The target was an N-acetyltransferase from Cyanophyceae.

Target sequence: MKNLTIRVVKTEPELAAMLYQRWLVLRKPLGMPRGTESDRYDGNALHVIAVNLDPAVSASQSLLQPVIGSARLRELSPGVGSIAYVAVLPGFQHQGIGSALIQHLIELAKEQSFSQLRVMARASVIRFYQRFGFVARAETVNYLGTPHRFMDLNLNG

Starting minibinder sequence: SMKEFFKSLDKKSKEKFIDFIIKKGKKHKDDSELQKVLKKYLVKKLGMDKELASSVAEDLSWIVEQNSNDEKEARKTLKSLIFGLNV

Folding the sequences together gives this model.
């Protein structure tokens, strides 16, 4: 992906753009209205976004950057980080954007001195997380109408 | 395992625990405090091993977190985990 930038959300306009993209990918296809994409923990979390900044477009349209992908990292318990809301726009999937988001979150988790990361992944994408070393638990949990499994990544090393 | 543990409980105990999780999830905004309360219930009321209870409390806290604005979905997800029901 040329001109792909992964960065932490730092402004209210960026947060709003990220939440809209999260809804488009994770909630709108389920028939769920705006507001269902957020929770009470968004205010105390690290949010990362993926943007495709064409230099020609960036120079003339800097205030409204389309969010292609997003993900969230927050502390679940002492030393344990939770990854949630991993979302890539359908037209940009399978181009390494999800991998770049997860790799960036792993780097941030190490900077926060987390020893473990946790995600609850749809059963259909377990292999994606396994490539980063996440290990799936045996139990299946039905969430939002589809099977999910908790997965853990040990960061000690 | 967590699945074997919950399978050994009667229906009423599971339903009471789900109600307890939902009630405490609304009351305790701090994940660490919620996990302590859930772990205590798992160990003292239900007889779960302390090590397993710590891990299970983290899983339950995650479900409450993701559904803080949707109690109906929270209950469905908790039922799936605790009863092992397919949806």
């Amino acid at each position: 992906m040329k001109n792909l930038t992964i960065r932490v959300v730092k402004t209210e306009p960026e947060l709003a753009a990220m939440l809209y993209q999260r809804w488009l990918v994770l909630r709108k296809p389920l028939g769920m209205p705006r507001g269902t994409e957020s929770d009470r923990y968004d205010g105390n979390a690290l949010h990362v976004i993926a943007v495709n900044l064409d230099p020609a477009v960036s120079a003339s349209q800097s205030l409204l950057q389309p969010v292609i992908g997003s993900a969230r990292l927050r502390e679940l318990s002492p030393g344990v980080g939770s990854i949630a809301y991993v979302a890539v726009l359908p037209g940009f999937q399978h181009q390494g954007i999800g991998s770049a988001l997860i790799q960036h979150l792993i780097e941030l988790a190490k900077e926060q001195s987390f020893s473990q990361l946790r995600v609850m992944a749809r059963a259909s994408v377990i292999r994606f997380y396994q490539r980063f070393g996440f290990v799936a638990r045996a139990e299946t949990v039905n969430y939002l109408g589809t099977p999910h499994r908790f997965m853990d990544l040990n960061l000690n090393g | 395992s967590m699945k074997e543990f919950f399978k050994s409980l009667d229906k009423k105990s599971k339903e009471k625990f789900i109600d307890f999780i939902i009630k405490k999830g609304k009351k305790h905004k701090d994940d660490s405090e919620l996990q302590k309360v859930l772990k205590k219930y798992l160990v003292k009321k239900l007889g779960m091993d302390k090590e397993l209870a710590s891990s299970v409390a983290e899983d339950l806290s995650w479900i409450v977190e993701q559904n803080s604005n949707d109690e109906k979905e929270a209950r469905k997800t908790l039922k799936s985990l605790i009863f092992g029901l397919n949806v």

All structures and outcomes described here were computed from predictions of the binding interface, not measured.

## Candidate 1: L81D+N86Q

L81D+N86Q was predicted to be strongly detrimental to binding relative to the parent sequence, here the starting design. Binder Leu81, in helix 5, had rested against target Val141, while Asn86, in the following loop, only grazed target Asn142. The candidate could not be placed reliably on the target. A charge at a hydrophobic contact was a plausible cause, although the mutations were not tested separately. Neither was kept.

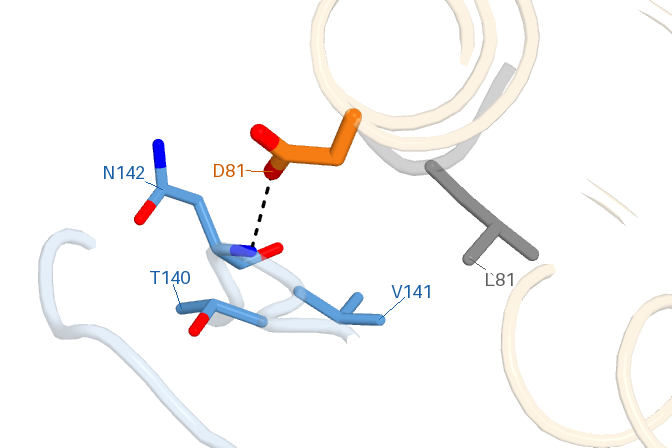
L81D is shown near target Thr140, Val141 and Asn142, with the old side chain in gray, the new one in orange and target residues in blue. These views use one predicted model apiece and draw its polar contacts as dashes; some don't hold up in repeat predictions, and the text doesn't count them.

## Candidate 2: L85Q

The binder carrying L85Q roughly matched the parent sequence in predicted binding. This loop residue hydrogen-bonded to target Asn142 through its backbone, which probably explained why glutamine served as well as leucine. Binder Asn67 gained packing against target Tyr143 without evident benefit, and Leu85 was retained.

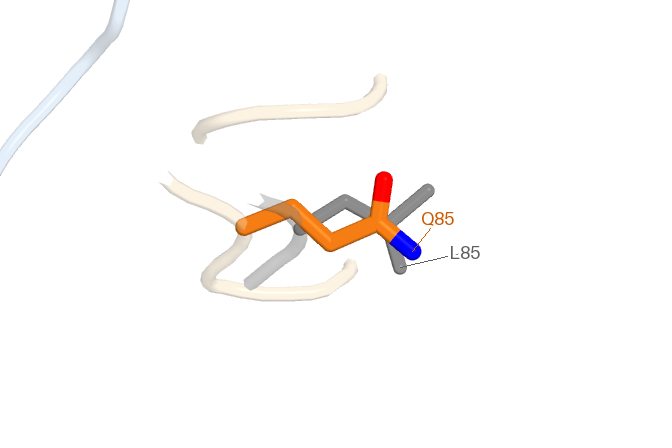
L85Q is shown with no target residue close enough to be drawn.

## Candidate 3: V87A

The computed verdict on V87A was essentially unchanged binding. The binder's last residue made only glancing contact with target Asn142 as either valine or alanine, so shortening it apparently removed little. The mutation was not carried forward.

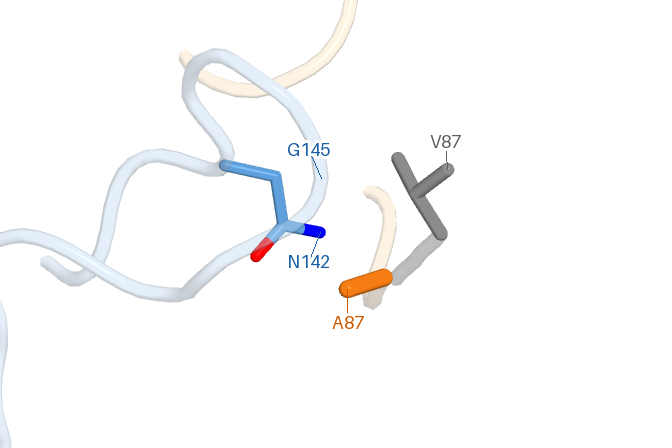
V87A is shown near target Asn142 and Gly145.

## Candidate 4: N69F

As a result of N69F, predicted affinity rose. Binder Asn69, in the loop after helix 4, had hydrogen-bonded to the backbone of target Ser38. Phenylalanine instead packed against target Met32 and Thr36, whose nonpolar groups probably suited an aromatic ring. Binder Gln66 and Asn67 also gained contacts with target Tyr143, while binder Leu85 lost its backbone hydrogen bond to target Asn142. N69F entered the parent sequence.

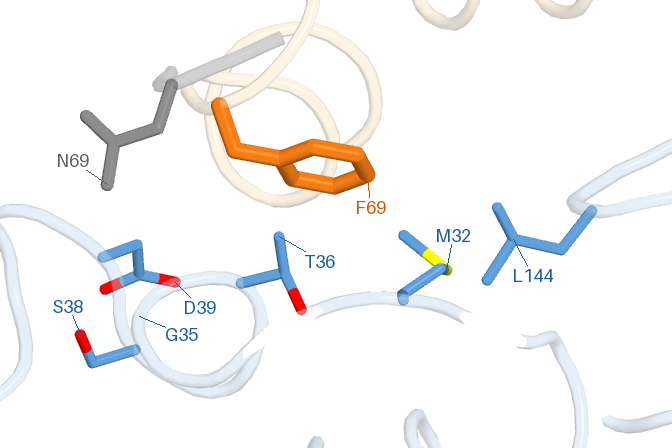
N69F is shown with target Met32, Thr36, Ser38 and neighboring residues.

## Candidate 5: D31E+Q35A+T77V

Taken as a whole, the D31E+Q35A+T77V variant was expected to bind far less tightly than the parent sequence. In binder helix 3, Asp31 had formed a salt bridge with target Arg74 and a hydrogen bond with target Tyr41, and Gln35 had bonded to the backbone of target Leu76. Binder Thr77, in helix 5, had lain against target Tyr143. No dependable binding arrangement emerged. Alanine could not supply the glutamine's hydrogen bond, but the decline could not be assigned to one mutation. All three were discarded.

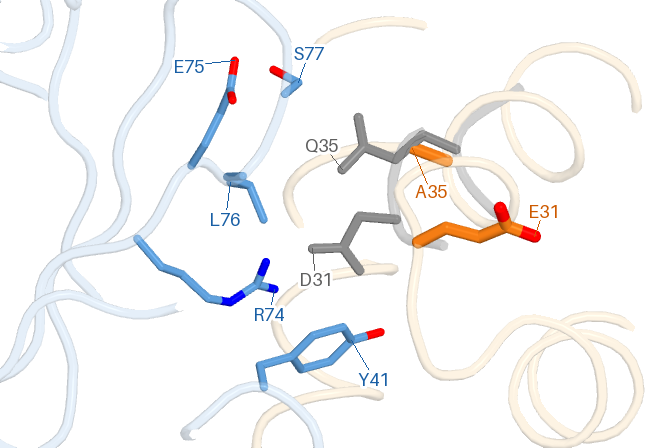
D31E and Q35A are laid onto the parent sequence's pose near target Tyr41, Arg74 and Leu76.

## Candidate 6: S80A

S80A was predicted to be highly detrimental to binding. Binder Ser80, in helix 5, had fitted against target Val141 and Asn142 and hydrogen-bonded to the Asn142 backbone. With alanine, the binder's position became uncertain. Because the mutation removed only a hydroxyl, that hydrogen bond appeared to be an important anchor. Ser80 was retained.

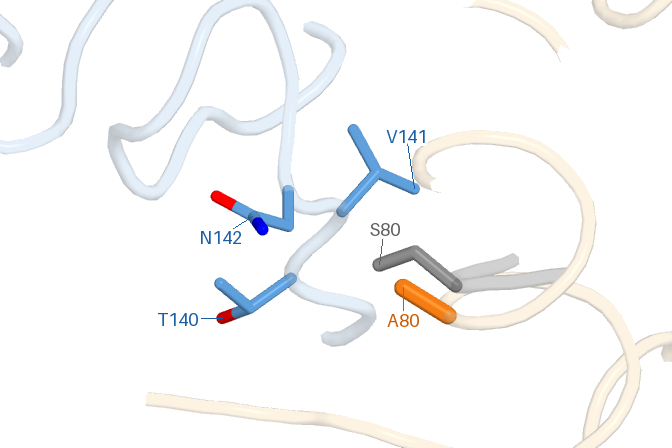
S80A is shown beside target Thr140, Val141 and Asn142.

## Candidate 7: E65R

The binder carrying E65R underperformed the parent sequence in modelled binding. Binder Glu65, in helix 4, had formed salt bridges with target Arg72 and Arg74, despite lying near target Asp39. Arginine kept the packing against target Tyr41 and added a hydrogen bond to it, but lost both bridges and approached target Arg40. Backbone hydrogen bonds from binder His28 and Gln66 also disappeared. A long, positive side chain probably fitted poorly among the target's arginines, and the mutation was dropped.

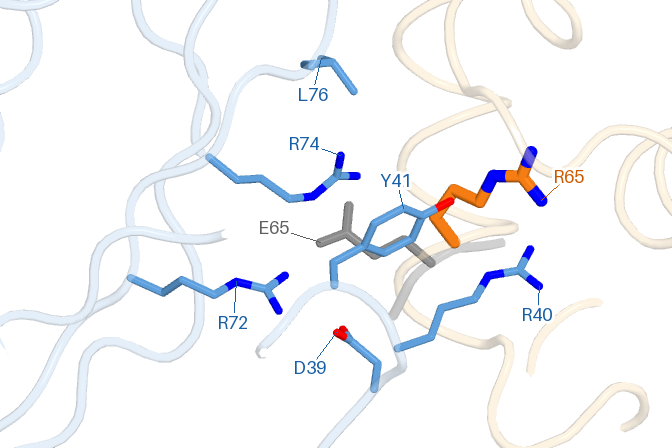
E65R is shown among target Asp39, Arg40, Tyr41, Arg72 and Arg74.

## Candidate 8: Q66L

The verdict on Q66L was improved predicted binding. Binder Gln66, in helix 4, had packed against target Tyr85 and Tyr143. Leucine contacted target Met120 and Tyr143 and preserved the backbone hydrogen bond to the latter, suggesting that this largely nonpolar patch preferred a hydrophobic partner. Binder Trp62 gained packing against target Leu76 and Ser82, although binder Asp31 lost its contacts with target Tyr41. Q66L was carried forward.

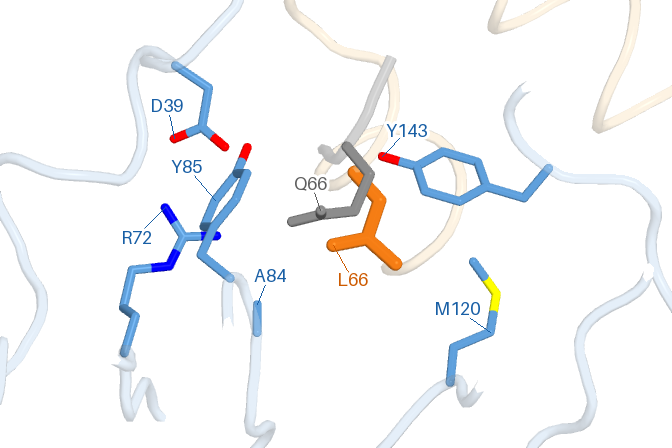
Q66L is shown with target Tyr85, Met120, Tyr143 and neighboring residues.

## Candidate 9: D30K+W62M

With D30K+W62M, the binder gained predicted affinity. Its loop residue Asp30 had no consistent target contact, and lysine only brushed target Tyr41. In binder helix 4, Met62 kept the tryptophan's contacts with target Leu76, Ser82, Arg118, Val119 and Phe150, but not Met120. Elsewhere, binder Lys3 gained packing and a backbone hydrogen bond with target Glu139. Flexible methionine may have fitted the target's strands more easily, but neither mutation was isolated. Both joined the parent sequence.

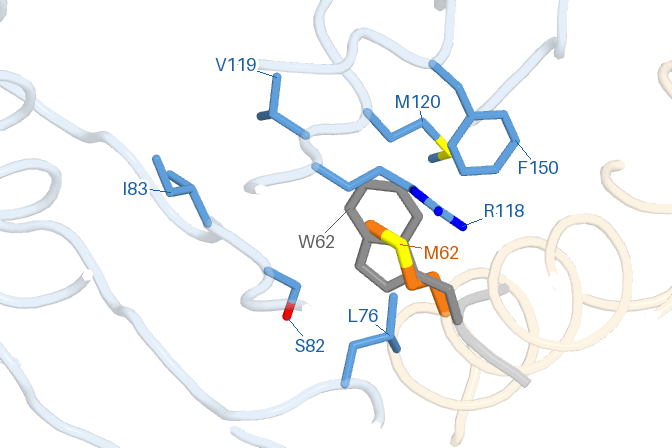
W62M is shown against target Leu76, Ser82, Arg118, Val119, Met120 and Phe150.

## Candidate 10: D31E+E65G+V87F

Taken together, D31E+E65G+V87F gave a variant expected to bind more tightly than the parent sequence. Binder Glu31 preserved the salt bridge to target Arg74 and packing against target Tyr41, though not the hydrogen bond. Binder Gly65 gave up the bridges to target Arg72 and Arg74, and binder Phe87 scarcely reached target Asn142. Binder Leu66 and Ser68 gained packing against target Met120 and Arg40, respectively.

Removing a negative charge near target Asp39, without adding arginine's bulk and positive charge, may have helped. The contacts did not clearly explain the gain, however, and no single mutation could be credited. All three were kept.

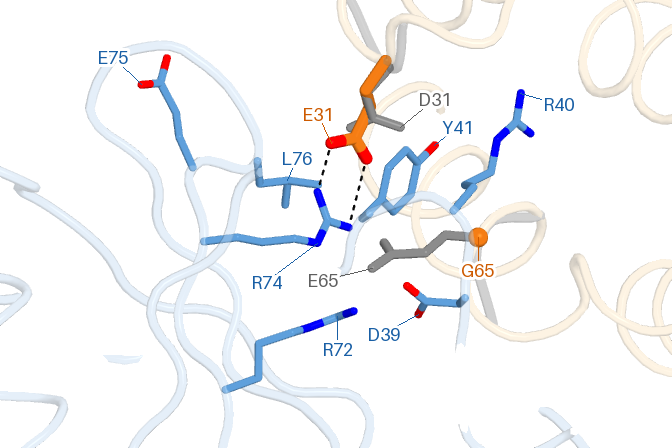
D31E and E65G are shown near target Asp39, Arg40, Tyr41, Arg72 and Arg74.

## Candidate 11: S13D+E73N

S13D+E73N was predicted to be about neutral for binding. Binder position 13, in helix 2, made no lasting target contact in either form. In binder helix 5, Glu73 had packed against target Leu144, whereas the shorter asparagine only skimmed target Tyr143 and Leu144. That packing seemed to contribute little. The parent sequence was unchanged.

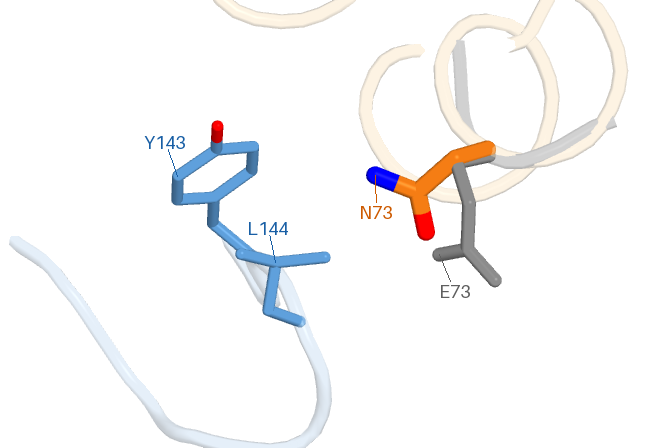
E73N is shown beside target Tyr143 and Leu144.

## Candidate 12: E31L+D59A

The binder carrying E31L+D59A fell far short of the parent sequence in predicted binding. Binder Glu31 had paired with target Arg74, while Asp59, in binder helix 4, had formed salt bridges with target Arg118 and Arg137 and touched target Phe150. The modelled complex was unreliable. Losing acidic partners for these arginines was a likely cause, though each mutation's share was unknown. Both were rejected.

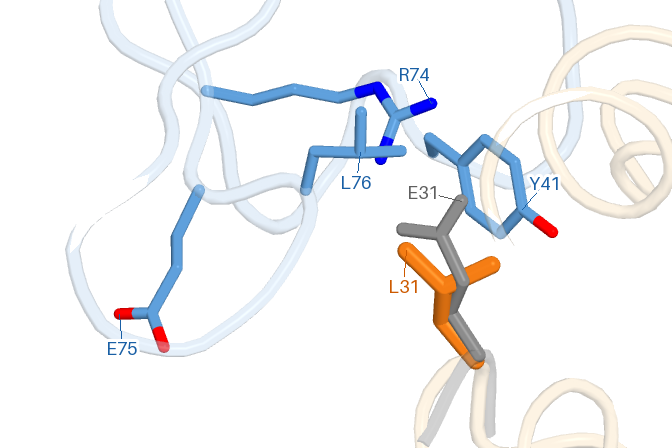
E31L is laid onto the parent sequence's pose near target Tyr41, Arg74, Glu75 and Leu76.

## Candidate 13: E73N

The computed verdict on E73N alone was little change in binding. Packing against target Leu144 again dwindled to a marginal contact, and binder Ser68 shifted its packing from target Arg40 to Asp39. This supported the inference that the glutamate was dispensable, but asparagine offered no advantage and was not adopted.

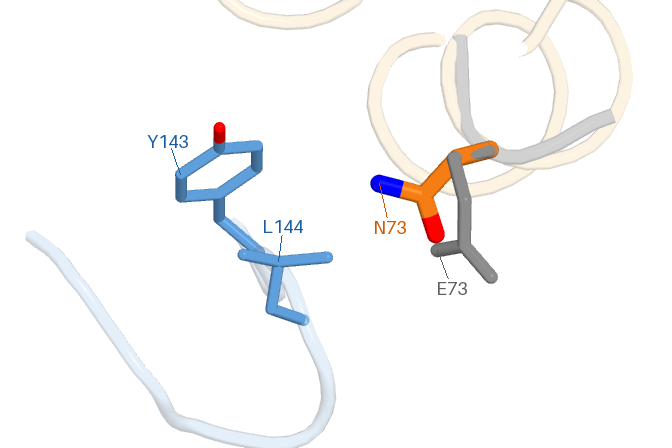
E73N is shown with target Tyr143 and Leu144.

## Candidate 14: K3R+E31R+D59N

As a result of K3R+E31R+D59N, much of the predicted affinity was lost. Binder Lys3, in helix 1, had contacted target Glu139, while binder Glu31 and Asp59 had paired with target arginines. The candidate had no well-defined placement. K3R conserved charge, but E31R reversed it opposite target Arg74, and D59N removed it opposite target Arg118 and Arg137. As in candidate 12, the result suggested that at least one of the two acids mattered. None of the mutations was kept.

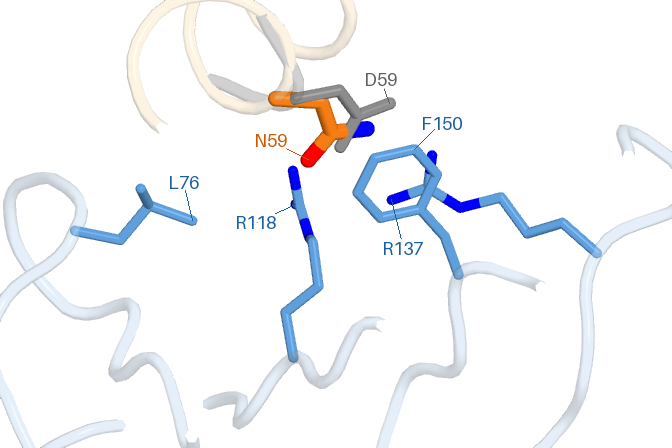
D59N is laid onto the parent sequence's pose near target Leu76, Arg118, Arg137 and Phe150.

## Candidate 15: M2R+K24Q+E73N

The M2R+K24Q+E73N variant was expected to bind about as tightly as the parent sequence. Binder Met2, in helix 1, had leaned on target Glu139. Arginine added a salt bridge there but also lay against target Arg137, so attraction and repulsion may have offset each other. Binder position 24, in helix 2, had no regular target contact before or after, and E73N again loosened the contact with target Leu144. The parent sequence was retained.

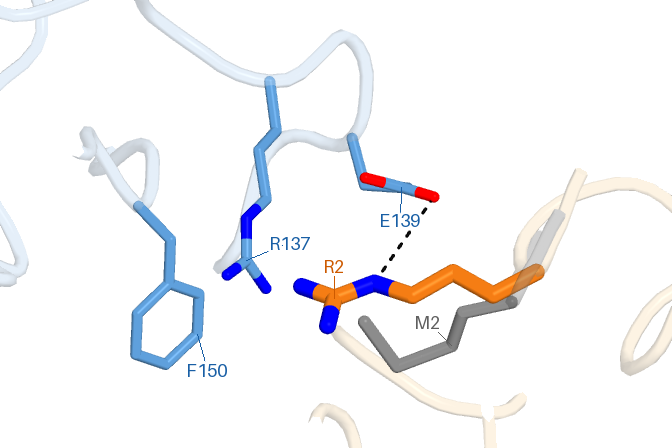
M2R is shown near target Arg137, Glu139 and Phe150.

## Candidate 16: V56T

V56T was predicted to be roughly neutral for binding. Neither valine nor the similarly sized threonine engaged the target steadily from this helix 4 position. Binder Leu81 gained a contact with target Glu139 to no apparent effect, and the mutation was not kept.

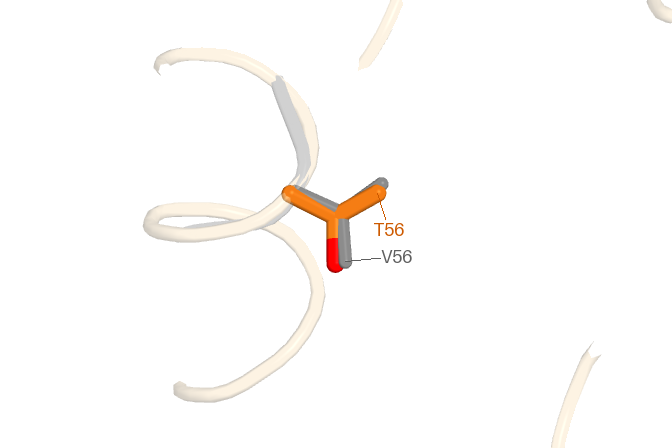
V56T is shown without target residues, none being near enough to draw.

## Final design and target preferences

The best design was candidate 10, which carried D30K+D31E+W62M+E65G+Q66L+N69F+V87F relative to the start. Its predicted binding was far better than that of the starting design, and its interface was modelled with confidence.

Final sequence: SMKEFFKSLDKKSKEKFIDFIIKKGKKHKKESELQKVLKKYLVKKLGMDKELASSVAEDLSMIVGLNSFDEKEARKTLKSLIFGLNF

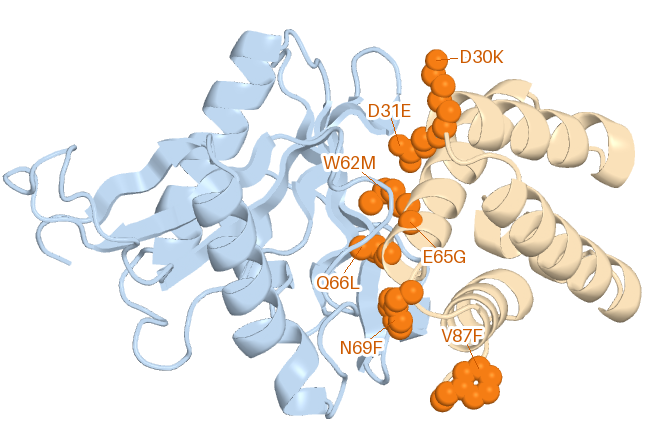
The final complex is shown with the target in pale blue, the binder in pale orange and side chains that differ from the start as orange spheres.

The predictions favored hydrophobic side chains along and just beyond binder helix 4. The clearest evidence was for Leu66, against target Tyr85, Met120 and Tyr143, and Phe69, against target Met32 and Thr36. Binder Met62, against target Leu76, Arg118 and Phe150, and binder Gly65 were supported only in combination with other mutations.

Around this core, the predictions favored acids at binder positions 31 and 59, the first facing target Arg74 and the second target Arg118 and Arg137. In binder helix 5, they favored a serine hydroxyl at position 80 for the backbone of target Asn142 and, less certainly, a nonpolar residue at 81 for target Val141. The substitutions tried at binder positions 2, 13, 24, 56, 73 and 85 made little difference. The changes to avoid, according to the predictions, were removing the Ser80 hydroxyl, replacing both acids together, placing arginine at 65 and, probably, putting a negative charge at 81.